The target was the DUF2249 domain-containing protein from Vibrio tapetis.

Target sequence: MDLQQVTSLDVSELEPPQPMQLITAALQKLAIGEVVSVKHRRIPFPLFDMLAGRFDYFCDEITSSHYQIYFWQLKDSKAKALAEHLSLNSRSKDQRDLEKLDLEKLALKKLGNHKSSSEHDK

Starting minibinder sequence: MKKLKKLSRKKAIKILKKAFKKVIKKGEIPKLSDKEYEKLIEQAREELNKYREQAEIGEDDEDDLIWLAADILWLILYRLFFNKKNDQ

In silico complex, binder last:
Amino acid sequence: MDLQQVTSLDVSELEPPQPMQLITAALQKLAIGEVVSVKHRRIPFPLFDMLAGRFDYFCDEITSSHYQIYFWQLKDSKAKALAEHLSLNSRSKDQRDLEKLDLEKLALKKLGNHKSSSEHDK
Amino acid sequence: MKKLKKLSRKKAIKILKKAFKKVIKKGEIPKLSDKEYEKLIEQAREELNKYREQAEIGEDDEDDLIWLAADILWLILYRLFFNKKNDQ
Repeated sequence: MDLQQVTSLDVSELEPPQPMQLITAALQKLAIGEVVSVKHRRIPFPLFDMLAGRFDYFCDEITSSHYQIYFWQLKDSKAKALAEHLSLNSRSKDQRDLEKLDLEKLALKKLGNHKSSSEHDK
Repeated sequence: MKKLKKLSRKKAIKILKKAFKKVIKKGEIPKLSDKEYEKLIEQAREELNKYREQAEIGEDDEDDLIWLAADILWLILYRLFFNKKNDQ
């Protein structure tokens, strides 16, 4: 399988500012066709604000203290499809059961502003 | 009616300066004077309510507020030192 185009970080047990350091360093090196995959215990809202118009991202809430976040370059359909595939595979076992029972509404909650990339929906 | 509380300025300065000394010691960000740091930390504190509300974090959640402030401060420093094209 062609997953060599994925940089995986687990920053969930690191102390600030290390999570943000590692994420920004990985994003600086992110090329077309690649995905940065981050396991985090918080949603990094200030990062999403800074990234508006520079990168796309998707944030899965696994629990209230565990998130899986994927980043890729703007308009990179191949990397987007890869990120969606990774998200589905990561969630296929216990996550799907959890989603069906208790956390479906939380997992659908988009805490970042979905309008920030284009200023308005068209 | 719940009153909003802010992360204490004095505590924020102490914790964030300590947390960022390791980053500076590694040479990843230039050393700043205490006064420069305190100004940037205050800027991060001023932005806290915006992101705290997005994250649904209460003003009593000190650990979460420190995390947010650290994230904001890192991004302020990152823009100063990684996106800087001109000396001003």

All structures and binding effects described here were predicted in silico, not measured.

## Mutant 1

The binder swaps K22I/K26R/W67Y gave a mutant that outperformed the starting design in silico. In binder helix 1, neither lysine had held a lasting contact. I22 now grazed target P16, while R26 lay against target E15 and P17, formed a salt bridge with E15 and hydrogen-bonded to the P16 backbone. In helix 3, Y67 kept the tryptophan's contacts with target P16 and R42 and added H40.

Arginine's broad, charged tip suits a loop offering both an acid and backbone carbonyls, although no swap could be credited alone. All three were carried forward in the best design so far.

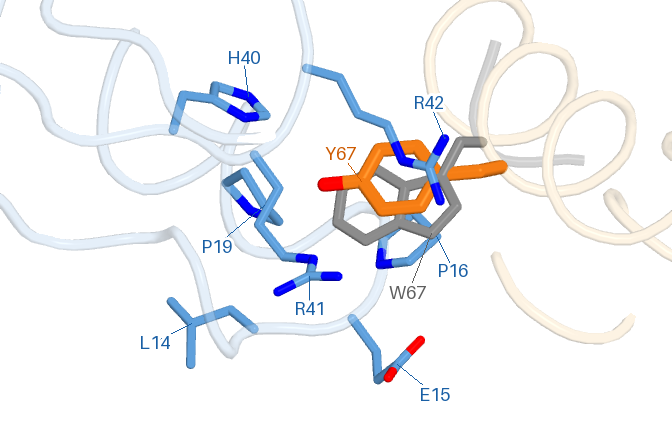
W67Y near target P16, H40 and R42, with the old side chain gray, the new one orange and target residues blue. The close-ups each come from a single predicted structure, whose polar contacts are dashed; the text follows the consensus of the predictions, so the two can differ.

## Mutant 2

V23Y/Y51L/Y67F underperformed the best design so far by a wide margin in silico. Binder Y23, in helix 1, reached target E15 and P16, but binder R26 lost P17. In helix 2, L51 retained target F45 and P46 while giving up the tyrosine's packing and hydrogen bond with D49. F67 lost target H40. Removing both tyrosine hydroxyls may have cost more than the new ring supplied.

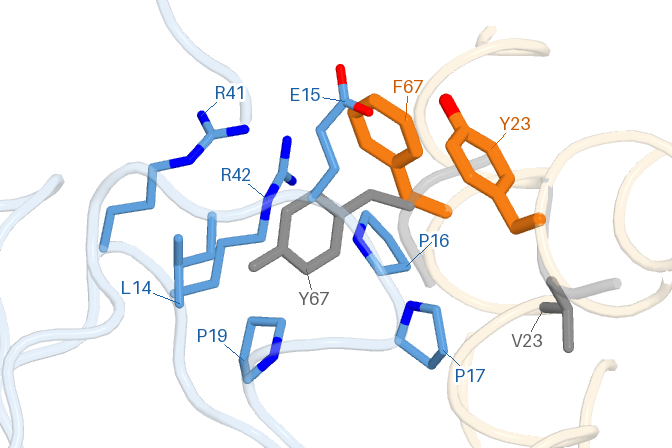
Y67F and V23Y near target E15, P16, P17 and R42.

## Mutant 3

In silico, A55S/L68V/N83F underperformed the best design so far. Binder A55, in helix 2, had rested against target F45, which the more polar serine only brushed. In helix 3, the shorter V68 no longer reached target P46. F83 gained packing with target R54, but binder R79 lost target M50. A peripheral gain apparently could not offset looser packing on the nonpolar F45/P46 patch.

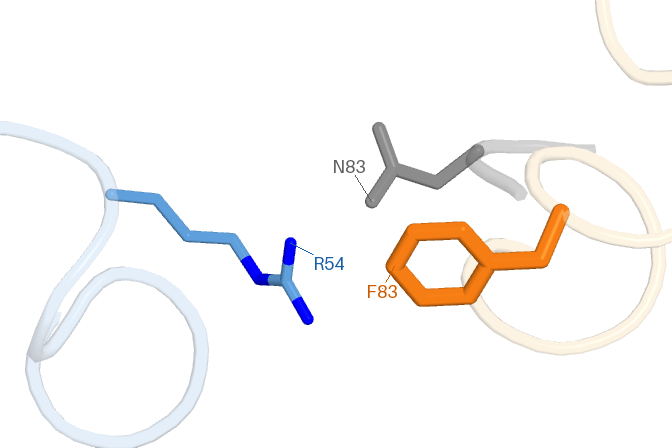
N83F beside target R54, with the old binder overlaid on the new pose.

## Mutant 4

With R9E/G27A, the mutant outperformed the best design so far in silico. Position 9, in binder helix 1, made no sustained target contact with either charge. In the loop after that helix, A27 lightly touched target P17 as well as the Q21 that glycine had grazed.

These contacts explained little. Alanine may have stiffened the loop, or the charge reversal may have suited the lysine-rich helix. Both swaps were kept, making this the best design so far.

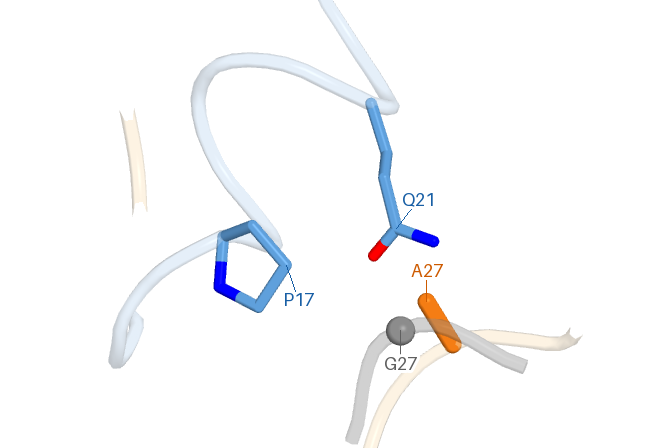
G27A beside target P17 and Q21.

## Mutant 5

E38N/Y51H/D71T underperformed in silico against the best design so far. Binder position 38, in helix 2, stayed clear of the target. H51 kept target F45, P46 and the hydrogen bond to D49, but no longer lay against D49. In helix 3, T71 retained target M20 and added P46. Binder Y67 lost a hydrogen bond to the target L14 backbone that was present in the best design so far. These small changes identified no clear culprit.

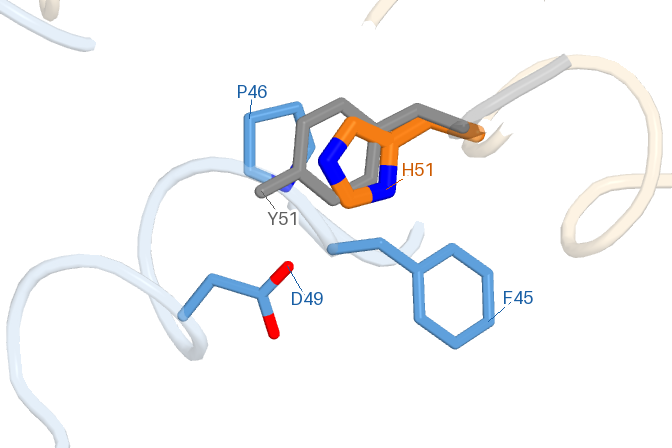
Y51H beside target F45, P46 and D49.

## Mutant 6

The next mutant, I22K/Y51H/A69G, underperformed the best design so far in silico. Binder K22 only skimmed target P16 and P17. H51 kept the tyrosine's packing but lacked its hydrogen bond to target D49, an acid that binder E47 now approached with like charge. Binder Y67 again lost its bond to target L14. Position 69 made no lasting target contact, but glycine's flexibility could have destabilized helix 3.

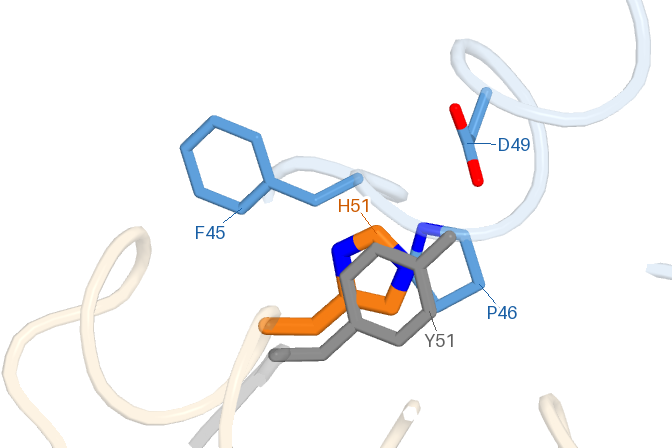
Y51H with target F45, P46 and D49.

## Mutant 7

Y51L/D71F/K85L fell far short in silico, underperforming the best design so far. The complex could not be placed reliably, so new contacts were unknown. Previously, binder Y51 had hydrogen-bonded to target D49, D71 had sat against target M20, and K85, late in helix 3, had grazed target Q28. Leucine could not supply that hydrogen bond, and phenylalanine may have been too bulky at 71.

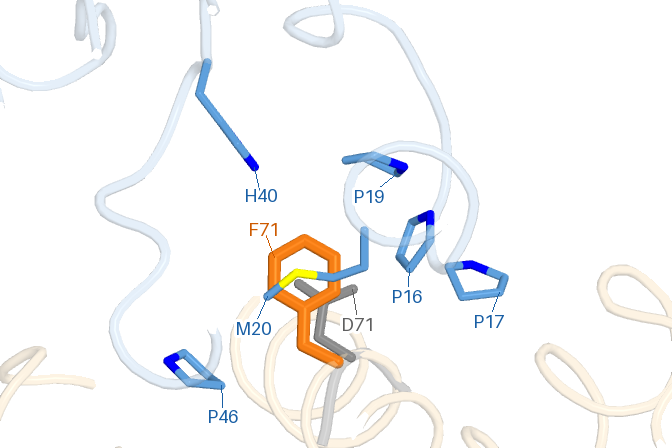
D71F near target P16, M20 and P46.

## Mutant 8

D71T/R79Q roughly matched the best design so far in silico and was not kept. In binder helix 3, T71 still met target M20 and Q79 still met target M50, although Y67 lost its bond to the target L14 backbone. Both partners were methionines, which offer nonpolar surface and no charge to pair with. This suggested that packing mattered more than charge at these binder positions.

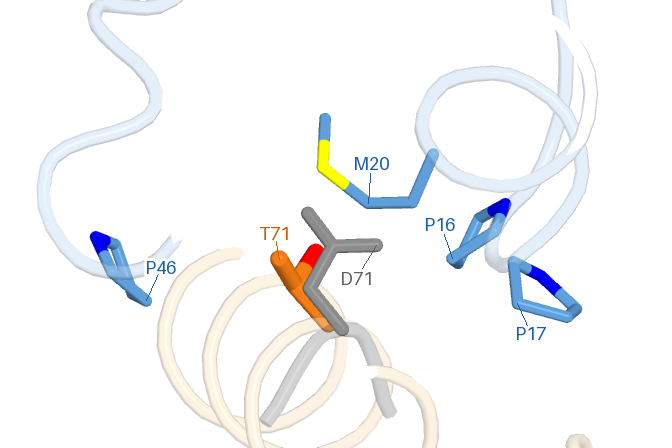
D71T near target M20 and P46.

## Mutant 9

A27K/Y51F/F82V underperformed the best design so far in silico. Binder K27 lost alanine's light contacts with target P17 and Q21. Neighboring R26 picked up target Q18 but gave up E15 and the bond to the P16 backbone. F51 preserved the ring's packing yet could not hydrogen-bond to target D49, while V82, in helix 3, grazed target Q28 as before. The displaced arginine and missing hydroxyl were both plausible costs.

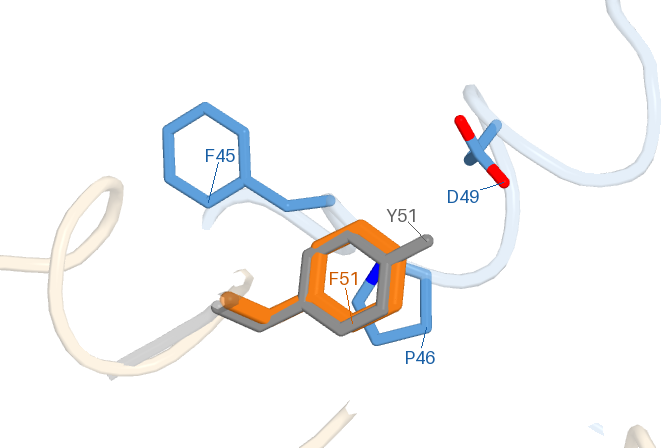
Y51F beside target F45, P46 and D49.

## Mutant 10

For R26S/Y51K/R79A, the in silico result was severe underperformance against the best design so far. Binder S26 merely brushed target P17 and Q21, without arginine's hold on E15 and the P16 backbone, and A79 fell short of target M50. K51 retained target F45 and P46 and formed a salt bridge with D49, but binder K50 lost its own bridge to that acid. The charge pair had simply changed hands, while contacts elsewhere disappeared.

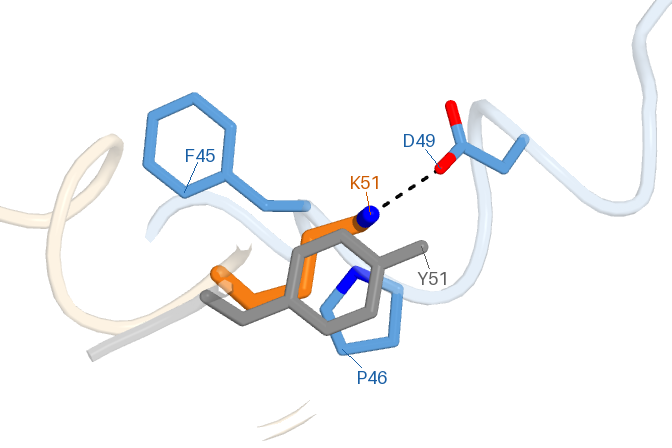
Y51K beside target F45, P46 and D49.

## Mutant 11

A70F/I72W/W74Q heavily underperformed the best design so far in silico, and no trustworthy binding arrangement emerged. All three swaps lay in binder helix 3. A70 had fitted against target P16, I72 against P46, and W74 across P17, M20, Q21 and T24. The mutant probably crowded the first two sites while removing a broad aromatic surface from the third.

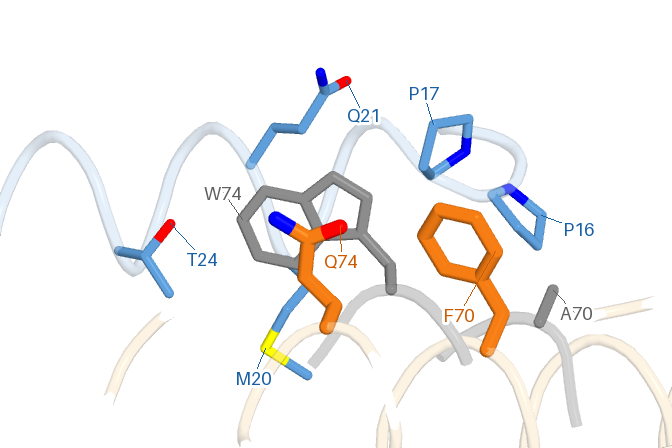
W74Q and A70F near target P16, P17, M20, Q21 and T24.

## Mutant 12

Compared with the best design so far, R26L/Y67W/L75F underperformed greatly in silico. Binder L26 kept target P17 but lost E15 and the backbone hydrogen bond. W67 added target E15 and R41 while forfeiting the bond to L14. In helix 3, F75 retained leucine's partners, target M20, P46, L47 and M50, but binder I72 lost P46. Extra ring surface apparently did not compensate for lost polar bonds and disturbed packing.

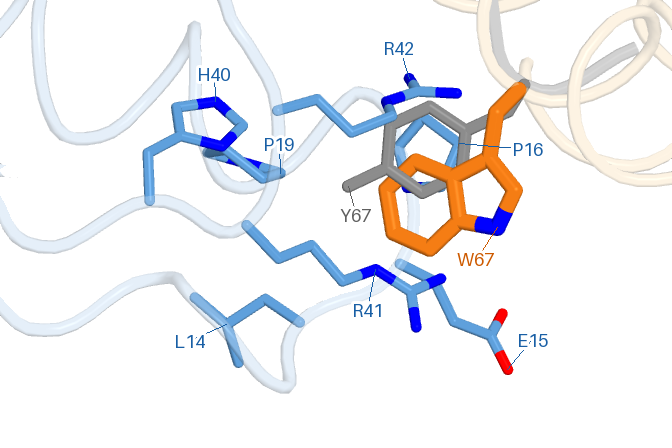
Y67W near target L14, E15, P16, R41 and R42.

## Mutant 13

A55W/Y78H/F82N also underperformed the best design so far by a large margin in silico. Binder W55 extended beyond target F45 to R42 and I43, hydrogen-bonding to the I43 backbone. However, binder Y67 lost target L14 and R42, and L68 lost P46, as though the large ring had pushed helix 3 aside. H78 kept target T24 and M50 without tyrosine's hydrogen bond to Q28, which N82 still only grazed.

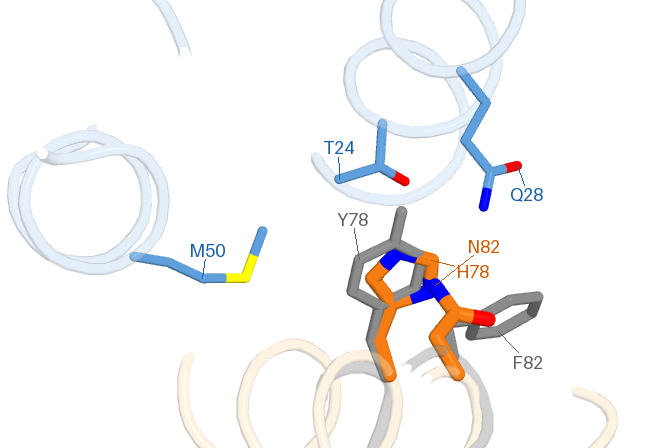
Y78H and F82N near target T24, Q28 and M50.

## Mutant 14

In silico, L68R/D71P/K85L underperformed the best design so far substantially. Binder R68 left target P46 and lay against target R42, bringing positive charges together. P71 still met target M20, but proline lacks the backbone NH that a helix needs. L85 found target L27 and F55, while binder Y51 lost D49 and Y67 lost L14. Repulsion and helix distortion probably outweighed the new nonpolar contacts.

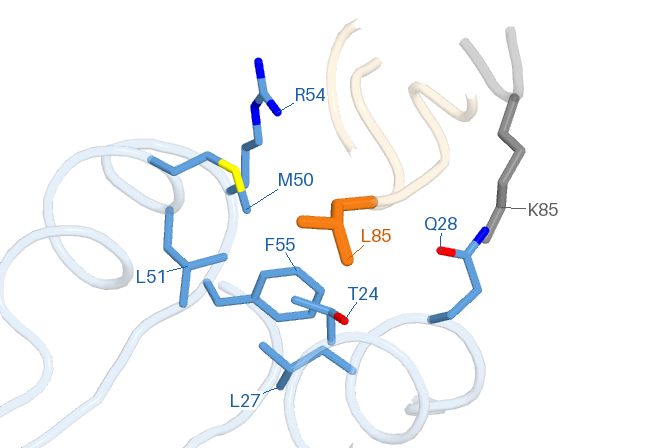
K85L near target L27, Q28 and F55, with the old binder overlaid on the new pose.

## Mutant 15

A27L/W74K/L75V underperformed drastically in silico relative to the best design so far, with no dependable model of the complex. Binder A27 had made only light contacts, whereas W74 and L75 had together covered the target from P17 and M20 across to L47 and M50. A charged lysine and a short valine were likely poor replacements on this largely nonpolar surface.

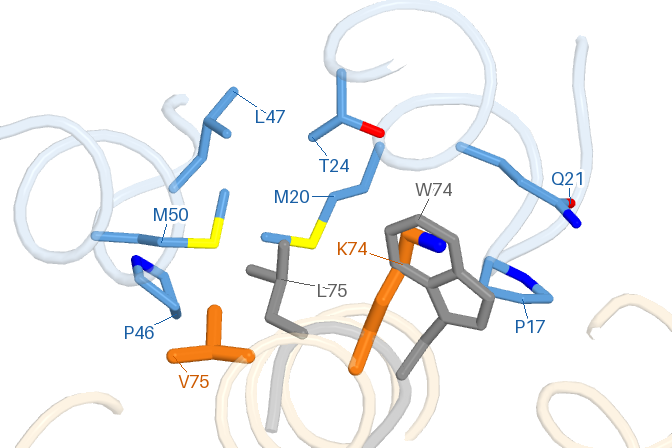
L75V and W74K near target P17, M20, P46, L47 and M50.

## Mutant 16

E42K/Y51H performed on a par with the best design so far in silico and was not adopted. Binder position 42, in helix 2, had no lasting target contact before or after. H51 lay against target F45, P46 and D49 without the hydrogen bond, and binder E47 drew near D49. That bond therefore seemed dispensable here, and histidine alone was unlikely to explain mutants 5 and 6.

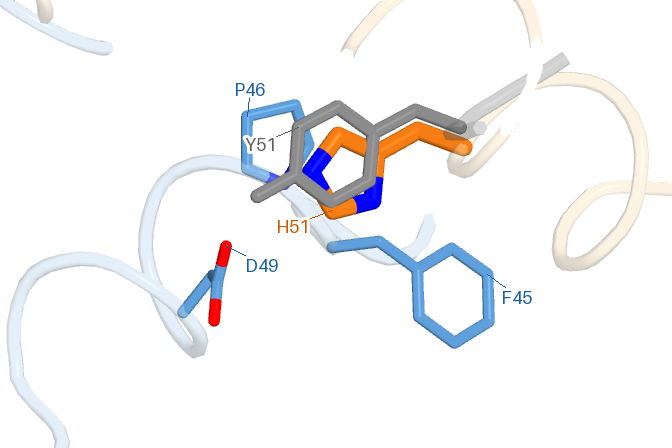
Y51H next to target F45, P46 and D49.

## Mutant 17

The Q54L/A70R/L75F mutant underperformed the best design so far sharply in silico. Binder L54, in helix 2, kept glutamine's contact with target F45. R70 retained target P16, hydrogen-bonded to its backbone and formed a salt bridge with E15. Yet F75 lost target P46 and L47, and binder I72 lost P46, as it had in the earlier L75F mutant. Larger side chains may have lifted helix 3 from this patch despite the new polar bonds.

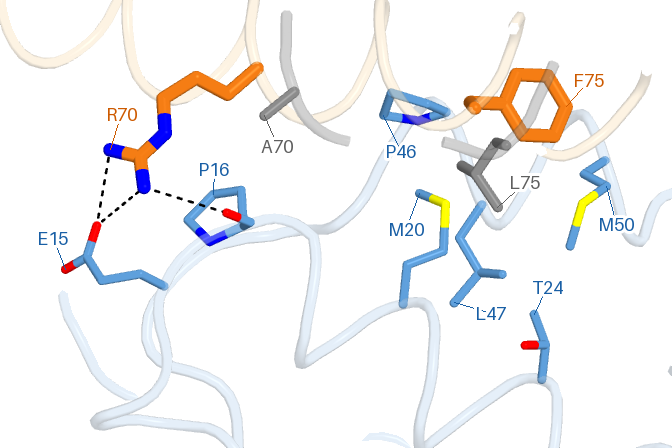
L75F and A70R near target E15, P16, M20, P46, L47 and M50.

## Mutant 18

D71L/W74Q/R79L markedly underperformed the best design so far in silico, and its placement on the target was too uncertain to read. Leucines at binder positions 71 and 79 might have suited target M20 and M50, but glutamine could not reproduce the broad face of W74. Every mutant replacing that tryptophan lacked a reliable pose, suggesting an anchoring role, though it was never swapped alone.

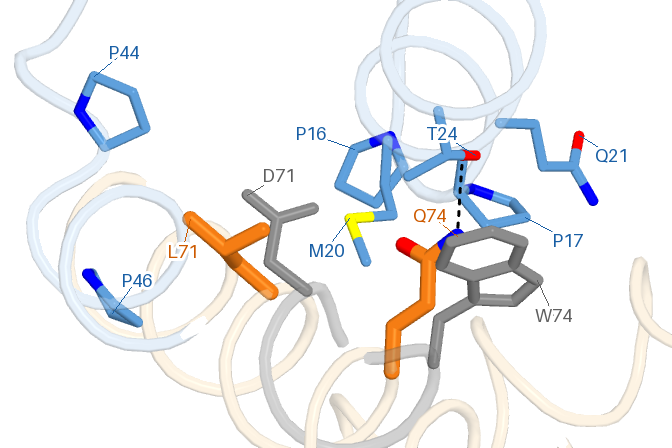
W74Q and D71L near target P17, M20, Q21 and T24.

## Mutant 19

With I22T/L68F/Y78Q, the design underperformed the best design so far by a wide gap in silico. Binder T22 lost its slight contact with target P16, while F68 retained P46. Q78 only grazed target Q28, abandoning tyrosine's hydrogen bond and its packing with T24 and M50. Binder R26, A55 and R79 also lost target E15, F45 and M50, respectively. Losing the ring at 78 plausibly contributed to this widespread loosening.

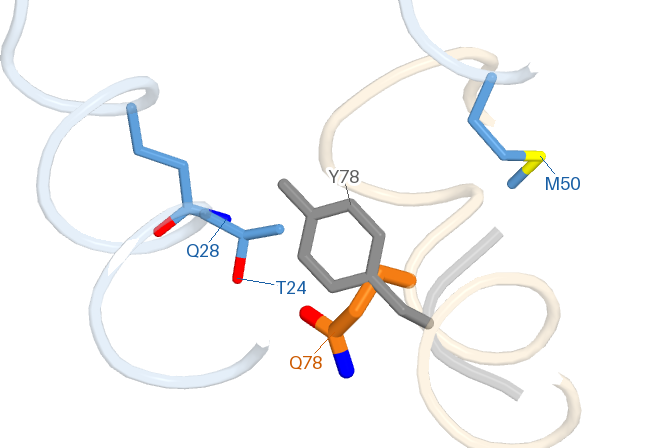
Y78Q near target T24, Q28 and M50.

## The overall best design

Mutant 4 was the overall best. It carried R9E/K22I/K26R/G27A/W67Y and far outperformed the starting design in silico, with a confidently predicted interface.

Final sequence: MKKLKKLSEKKAIKILKKAFKIVIKRAEIPKLSDKEYEKLIEQAREELNKYREQAEIGEDDEDDLIYLAADILWLILYRLFFNKKNDQ

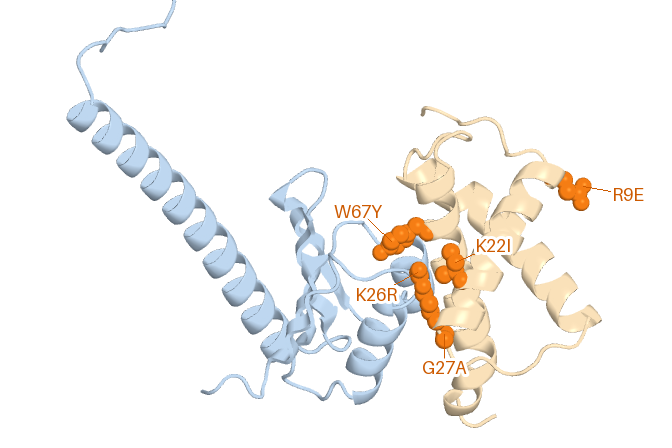
The final complex, with the target pale blue, the binder pale orange and side chains that differ from the start as orange spheres.

The predictions favored a binder whose helix 3 fitted closely over the target's prolines and methionines. They favored a broad aromatic, W74, across target P17, M20, Q21 and T24, and aliphatic L68, I72 and L75 around target P46, with L75 also reaching M20, L47 and M50. Binder Y78 supplied a ring for target T24 and M50 and a hydrogen bond to Q28. Small alanines suited binder positions 55 and 70, facing target F45 and P16.

Around this core, the favored binder placed R26 along the target's E15 to P17 loop, Y67 between L14, P16 and R42, and a tyrosine or histidine ring at 51 over F45 and P46. Binder K50 and D64 paired with target D49 and R42 throughout the starting and final designs, while positions 71 and 79 tolerated uncharged threonine and glutamine.

Because the swaps came in groups, individual preferences remained inferences. The predictions argued against shrinking W74 or Y78, adding bulk at 55, 70 or 75, putting proline or glycine within helix 3, and placing a positive charge beside target R42. New contacts at the edge did not rescue designs that disturbed the central packing.